The binder covers a largely nonpolar surface on its target, an unannotated protein from a freshwater metagenome: a helix bearing tyrosines and a methionine, some adjoining strands, and several loops.

Target sequence: MSEIVNLKHGKLIGIKTSVFTIFNQEKYDPRAIPGAWQEFFAKASGTNLTNTKIFYGASIPSMSMDTPMDYFAGAIVDENTQVPDGFESVEIPEGNYLCHIHVGPITDIAGSYEKTYMEILPSSGKEMRPAPHLEIYNSELNPMDEKYEMTIAVPIL

Starting 94-residue minibinder: MPYGPILNAFSLRFEEVEGEDPDSDSPEQREKFERLALFLGFVEYFRAVEKGKVDDTAENYKKYLEKGKEYREKIKSGELTPKELLKLLKEVKN

Computed backbone of the complex, before any changes:
């Protein structure tokens, strides 16, 4: 299931990590993204960053398979929110996203990325725009649940 | 071309075969290599665009998607072995 959604400009405050692919096996760490989320919730506990149940993963476009992709794990806040010590921020430009809802345990997410990038996006006739690619999470849901949901959002023109 | 998220998914598929004997031919192993093979087309596309050999267009993207599907079918049929697939992956690194 997919839809096109317009998102307003947002400020994401979170934990940044560098994500290498298996093409750089010495630096590849499959725990980079889960670790960023663990650090985010540990540090954000007791702050206004957890006044929401909706959280965002943002993948910053990489120019090469040989260099890392930056990934931010965090929350979207008002533009005027000051970035607390220990956190970083990234701007999420206003624009359209082609959204696909993943249904099932998070361990199955590779299949949803396959469907999004290999089936839904090509069939849509849309072209990607240069902006962060988003994962949208509800922290109230159990990621190992067969009914778990999260959204993969691809920035499109 | 911002293919970062798809490369993360590719790494997850590669982890599914990590430690597997590529000479083994169980149905479960073959299915894992079929899934991995599908991604090889996208990895080849990204590398080709990066090196300036292919323009980054929707048409070329679709052509490499079909190539990935062909790799998957060749694994299913036995025309391409898991060992040969891993060799193709090493070639894309260069």
């Amino acid at each position: 299931m997919s839809e096109i959604v317009n998102l307003k400009h947002g400020k994401l405050i979170g934990i940044k990590t560098s994500v290498f692919t298996i093409f750089n096996q010495e630096k590849y760490d499959p725990r980079a993204i889960p670790g960023a989320w663990q650090e985010f919730f540990a540090k954000a506990s007791g702050t206004n960053l957890t006044n929401t149940k909706i959280f965002y993963g943002a993948s910053i476009p990489s120019m090469s398979m040989d260099t890392p992709m930056d990934y931010f794990a965090g929350a979207i806040v008002d533009e005027n929110t000051q970035v607390p010590d220990g956190f970083e921020s990234v701007e999420i430009p206003e624009g359209n996203y082609l959204c696909h809802i993943h249904v099932g345990p998070i361990t199955d997410i590779a299949g949803s990325y396959e469907k999004t990038y290999m089936e839904i996006l090509p069939s849509s006739g849309k072209e990607m725009r240069p902006a962060p690619h988003l994962e949208i999470y509800n922290s109230e849901l159990n990621p190992m649940d067969e009914k778990y949901e999260m959204t993969i959002a691809v920035p499109i023109l | 071309m911002p293919y970062g998220p798809i490369l993360n998914a590719f790494s997850l598929r590669f982890e599914e075969v990590e430690g597997e004997d590529p000479d083994s031919d169980s149905p479960e192993q073959r299915e894992k290599f079929e899934r991995l093979a599908l991604f090889l087309g996208f990895v080849e596309y990204f590398r080709a665009v990066e090196k300036g050999k292919v323009d980054d267009t929707a048409e070329n993207y679709k052509k490499y998607l079909e190539k990935g599907k062909e790799y998957r079918e060749k694994i299913k049929s036995g025309e391409l072995t898991p060992k040969e697939l891993l060799k193709l992956l090493k070639e894309v690194k260069n």

The binder's first helix lies between the target's I22 loop and the helix carrying Y113, E114, Y117 and M118. Its second helix reaches from target M118 to M65. All structures and binding effects here are computed and would need confirming by experiment. Each trial makes replacements in the template, the best design so far.

## Trial 1: T57K

Binder loop residue T57 has no steady contact with the target. We need a binder at least as good as the template: does T57K clear that bar? Yes, it is predicted to match it. The lysine only grazes target E127, probably too little to matter, and the template stays.

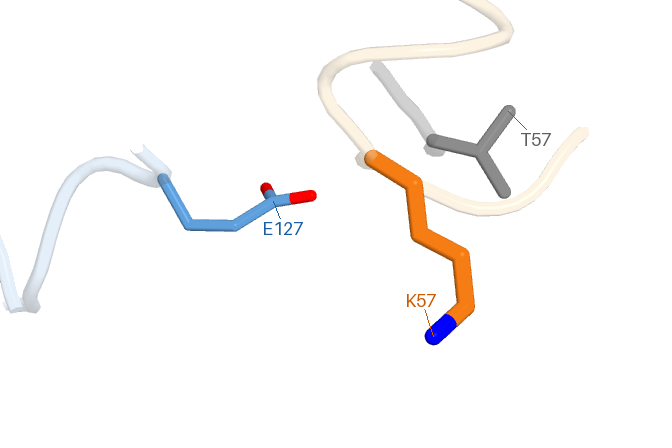
T57K beside target E127, with the old side chain gray, the new one orange and target residues blue. The close-ups each come from a single predicted structure, whose polar contacts are dashed; the text counts only contacts that most of the models share.

## Trial 2: I6L

In the binder's first helix, I6 rests against target Y113 and Y117. Does I6L reduce binding? No, predicted binding increases greatly. Leucine keeps both tyrosines and adds target M118, so branching farther from the backbone seems to fit this nonpolar patch better. This becomes the template.

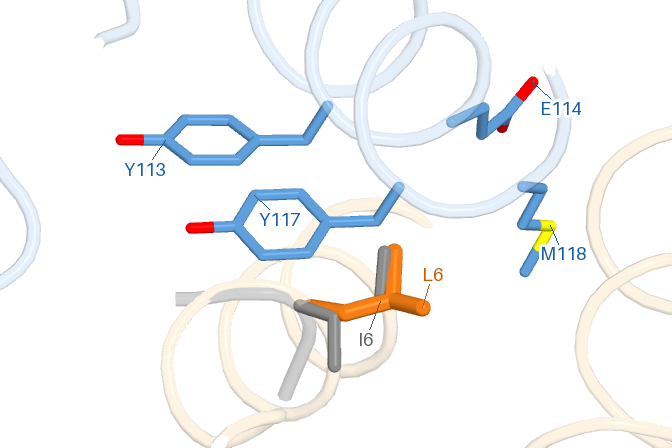
I6L with target Y113, E114, Y117 and M118.

## Trial 3: M1H

The binder's first residue brushes target P61, S62 and M63. Does binding get worse or better with M1H? Most likely neither, by prediction. H1 hydrogen-bonds to target S62 backbone to backbone, but binder R47 loses a salt bridge and E50 a hydrogen bond, perhaps cancelling the gain. The template is unchanged.

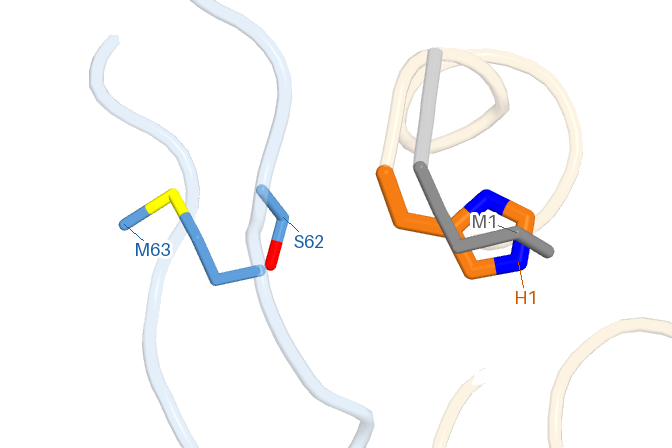
M1H with target S62 and M63.

## Trial 4: F14L+E15S

In the first helix, binder F14 touches target I22, and binder E15 touches target Y28. Where does F14L+E15S land relative to the template? Below it, as modelled. Leucine still meets I22, while serine leaves Y28 and only skims I22. Smaller side chains may cover this loop less well, though neither is tested alone.

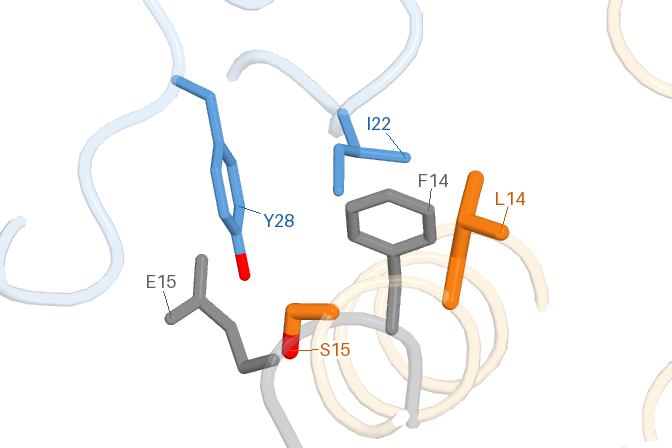
F14L+E15S with target I22 and Y28.

## Trial 5: S11E+L89V

Binder S11 nestles among target T21, I22 and Y28, hydrogen-bonding to the I22 backbone; L89, in the binder's fourth helix, grazes target F23. Does S11E+L89V improve recognition? No, predicted recognition worsens greatly. Glutamate keeps serine's contacts and valine brushes I22, but binder L6 loses target Y113 and M118. A larger, charged residue may displace the first helix, though either replacement could be responsible.

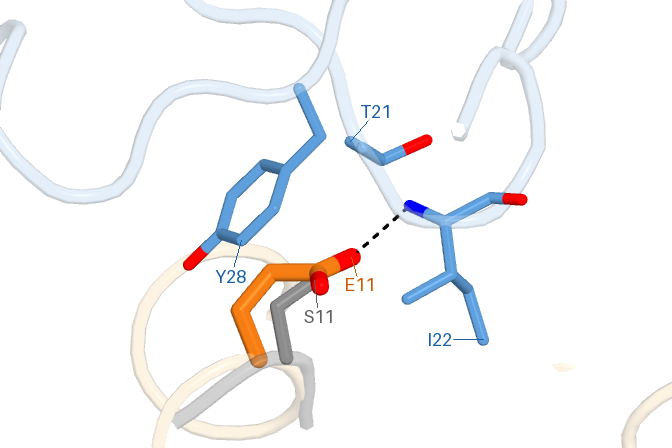
S11E with target T21, I22 and Y28.

## Trial 6: L7Y

Binder L7 sits between target loops, against T21, F23 and M65. With L7Y, is binding tightened or loosened? Loosened, by the look of the prediction. Tyrosine keeps T21 and M65 but loses F23, suggesting that its long, polar-tipped ring fits less well.

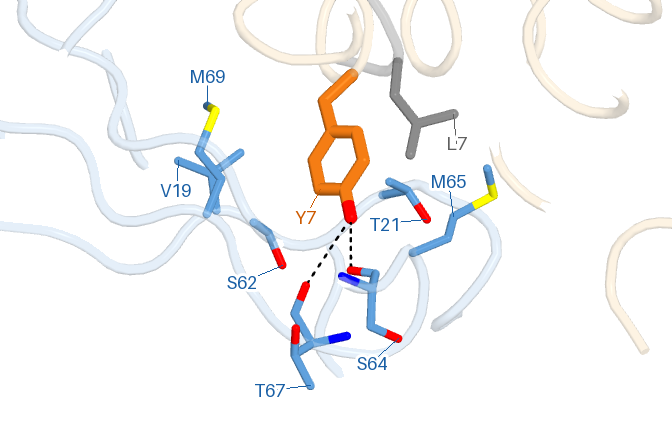
L7Y with nearby target residues, including T21 and M65.

## Trial 7: R13K

From the first helix, binder R13 touches target A110 and forms a salt bridge with target E114. Is R13K at least as good as the template? No, it is predicted to fall far short. Lysine loses the bridge and scarcely reaches A110. Charge alone seems insufficient: arginine's reach and broad hydrogen-bonding tip probably matter.

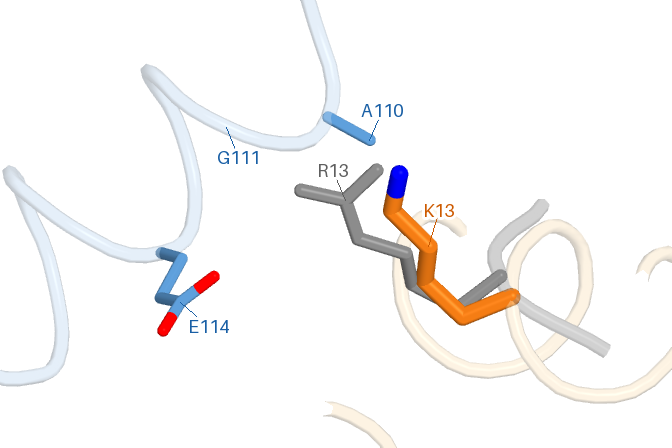
R13K with target A110, G111 and E114.

## Trial 8: E15W

Binder E15 lies against target Y28. Does E15W reduce binding? Yes, it reduces predicted binding. Tryptophan touches target Y28 and P30, but binder L6, L12 and F42 each lose contact with part of the target helix. Accommodating the large ring may cost more than it brings.

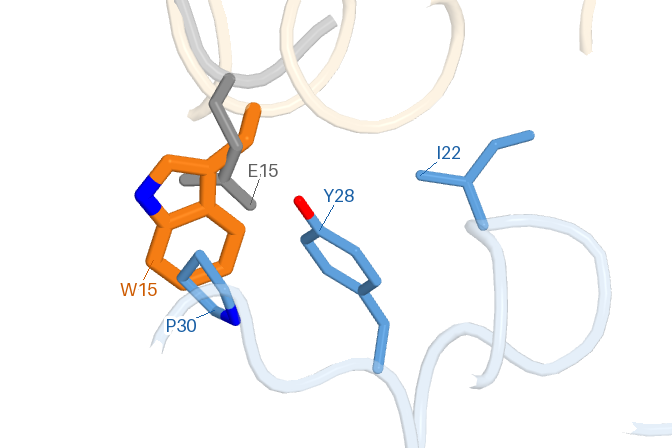
E15W with target I22, Y28 and P30.

## Trial 9: F39I

In the binder's second helix, F39 covers target E114 and M118. Where does F39I land against the template? Below it, in the prediction. Isoleucine retains only E114, and binder F42 also loses M118. The shorter side chain probably leaves that methionine less well covered.

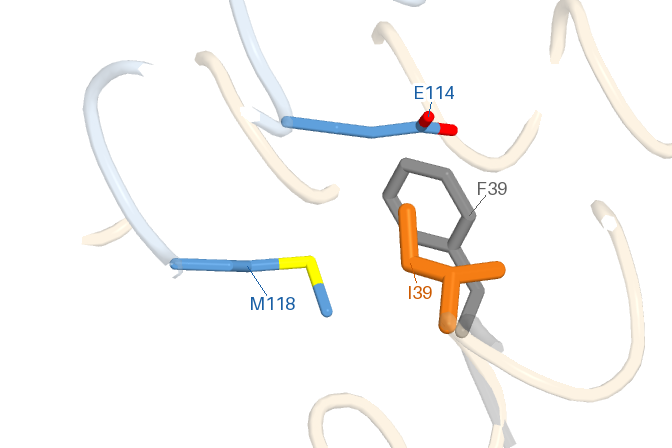
F39I with target E114 and M118.

## Trial 10: L6T

Binder L6 contacts target Y113, Y117 and M118. Does L6T confer improved recognition? No, modelled recognition worsens sharply. Threonine makes only glancing contact with Y117 and M118, and is apparently too small and polar for this patch.

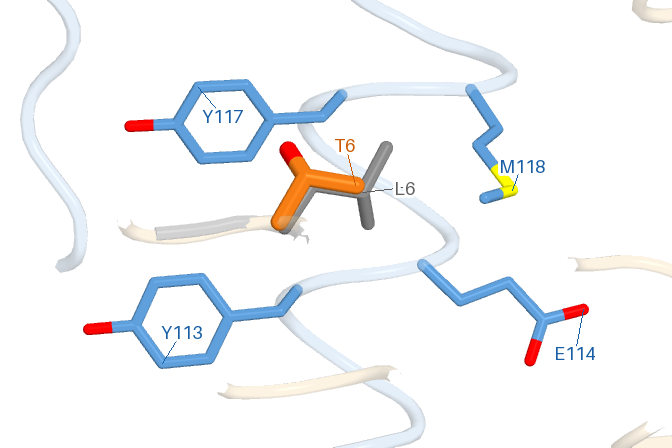
L6T with target Y113, E114, Y117 and M118.

## Trial 11: L12K+K62W

Binder L12 touches target A110, while K62, in the binder's third helix, rests on target P122 and hydrogen-bonds to its backbone. Does L12K+K62W tighten or loosen binding? It is predicted to loosen it greatly. K12 trades A110 for a hydrogen bond to the target T107 backbone; W62 touches target P122 and G125 but loses the bond. Either loss could contribute.

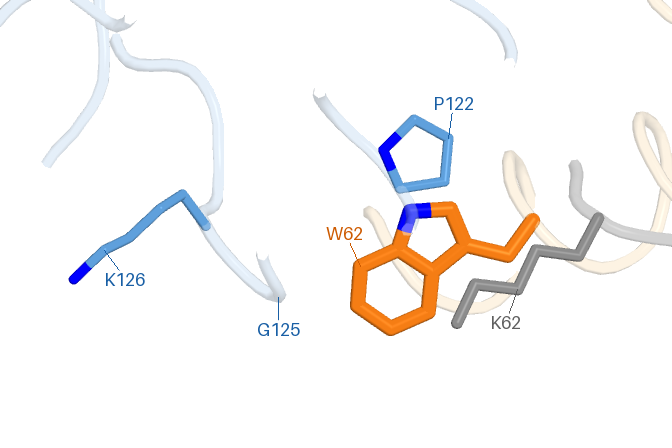
K62W with target P122, G125 and K126.

## Trial 12: L7F+L38F

Binder L7 meets target T21, F23 and M65; L38, in the binder's second helix, meets target E114 and M118. Is binding worse or better with L7F+L38F? Most likely worse, as computed. F7 keeps the same partners, F38 keeps only M118, and binder F42 loses M118. The extra bulk may disturb the fit, but we cannot say which ring matters.

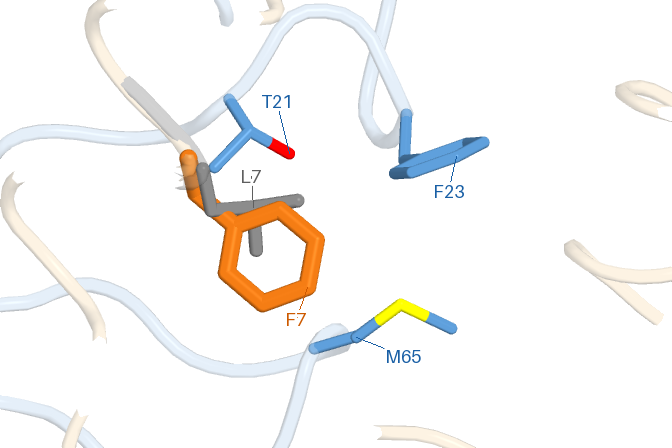
L7F with target T21, F23 and M65.

## Trial 13: F46E

Binder F46, in the second helix, lies over target S64 and M65. Where does F46E land relative to the template? Its predicted place is below. Glutamate keeps only M65, and a charged group is probably a poorer neighbour for methionine than an aromatic ring.

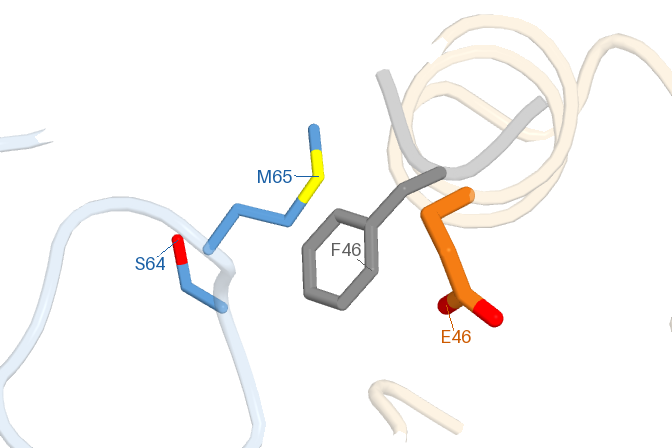
F46E with target S64 and M65.

## Trial 14: E15W+E50F

Binder E15 touches target Y28. Binder E50, in the second helix, hydrogen-bonds to target S64 and the M65 backbone, near the like-charged D66. Does E15W+E50F improve recognition? No, predicted recognition worsens. W15 adds target P30, and F50 lies against target M63, S64 and M65 without the hydrogen bonds. Since E15W alone also fares worse, the effect of E50F is unclear.

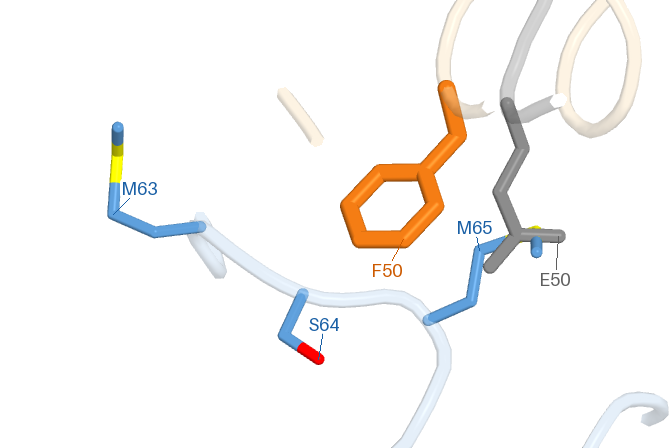
E50F with target M63, S64 and M65.

## Trial 15: L38K

Binder L38 leans on target E114 and M118. With L38K, is binding tightened or loosened? Seemingly neither, as modelled. Lysine gives up M118 but forms salt bridges with target E114 and E119, plausibly an even trade. The template keeps leucine.

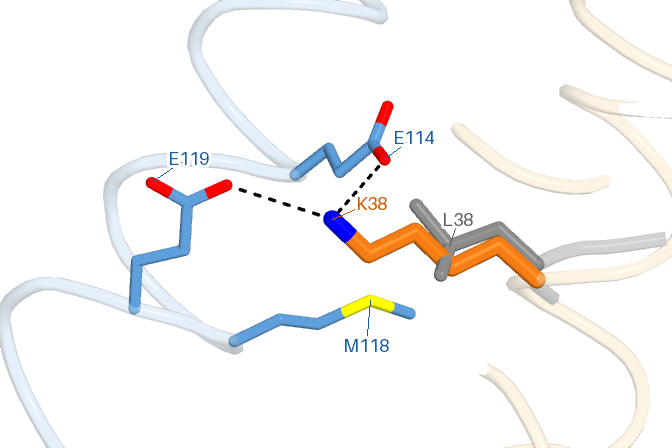
L38K with target E114, M118 and E119.

## Trial 16: L6R+L7K

Binder L6 contacts target Y113, Y117 and M118, and its neighbour L7 contacts target T21, F23 and M65. Does L6R+L7K at least match the template? No, it falls far short in the prediction. R6 keeps only Y117; K7 loses F23 but hydrogen-bonds to the target backbone at S64, M65 and T67. Those bonds probably cannot repay placing two charges in nonpolar surroundings.

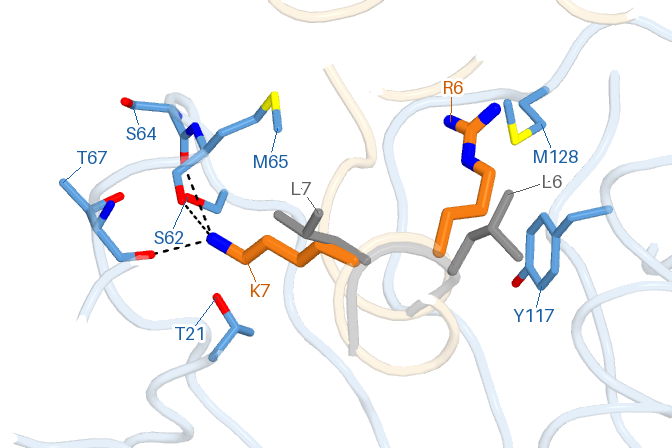
L6R+L7K with target residues including T21, S64, M65, T67 and Y117.

## Trial 17: A58S

In the binder's third helix, A58 makes no lasting target contact. Does A58S reduce binding? No, predicted binding increases. Serine hydrogen-bonds to target E127, which likely explains the gain even though binder R47 loses its salt bridge to target D66. A58S joins I6L in the template.

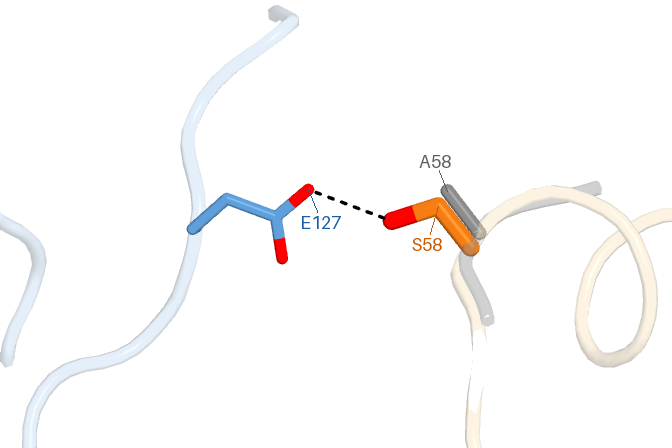
A58S with target E127.

## Trial 18: P2N+A48K

In the binder's opening loop, P2 touches target M128 and makes a backbone hydrogen bond to target H133; binder A48, in the second helix, has no steady target partner. Does binding get worse or better with P2N+A48K? Better, most likely, by prediction, and both are kept. N2 moves to target P61, while K48 remains out of contact. Binder M1 and G4 gain backbone hydrogen bonds to target M63 and P61, respectively. Removing proline may free the chain to pair with that loop, though neither replacement is isolated.

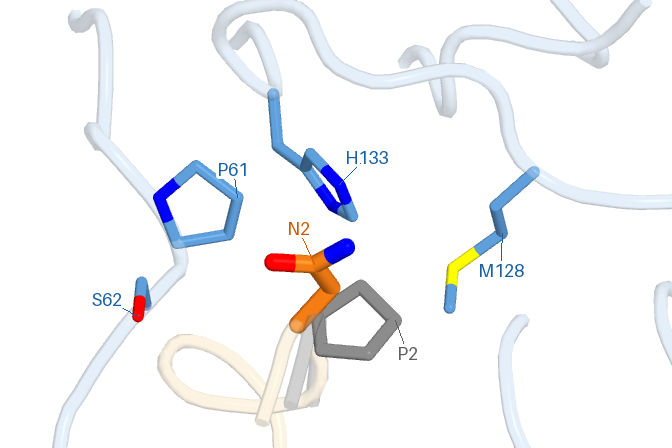
P2N with target P61, S62, M128 and H133.

## What the target wants

The best design carries P2N+I6L+A48K+A58S and is predicted to bind far better than the start, with a confidently modelled interface.

Final sequence: MNYGPLLNAFSLRFEEVEGEDPDSDSPEQREKFERLALFLGFVEYFRKVEKGKVDDTSENYKKYLEKGKEYREKIKSGELTPKELLKLLKEVKN

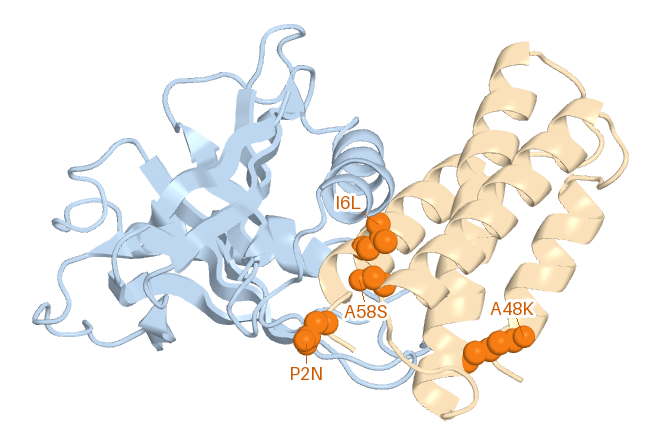
The final complex, with the target pale blue, the binder pale orange and the side chains that differ from the start as orange spheres.

The predictions favor an interface carried by the binder's first helix: leucine at 6 against target Y117 and M118, leucine at 7 between the target loops, and arginine at 13 for target E114. In the second helix they favor phenylalanines at 39 and 46, covering target M118 and M65, while position 38 accepts leucine or lysine.

At the edges, they favor serine at binder position 58, although its bond to target E127 does not persist in the final model. Paired replacements suggest, less firmly, keeping binder S11, L12 and K62 and letting the opening loop pair with the target backbone. They disfavor polar or charged residues in the patch held by binder positions 6 and 7, tyrosine at 7, lysine at 13 and tryptophan at 15.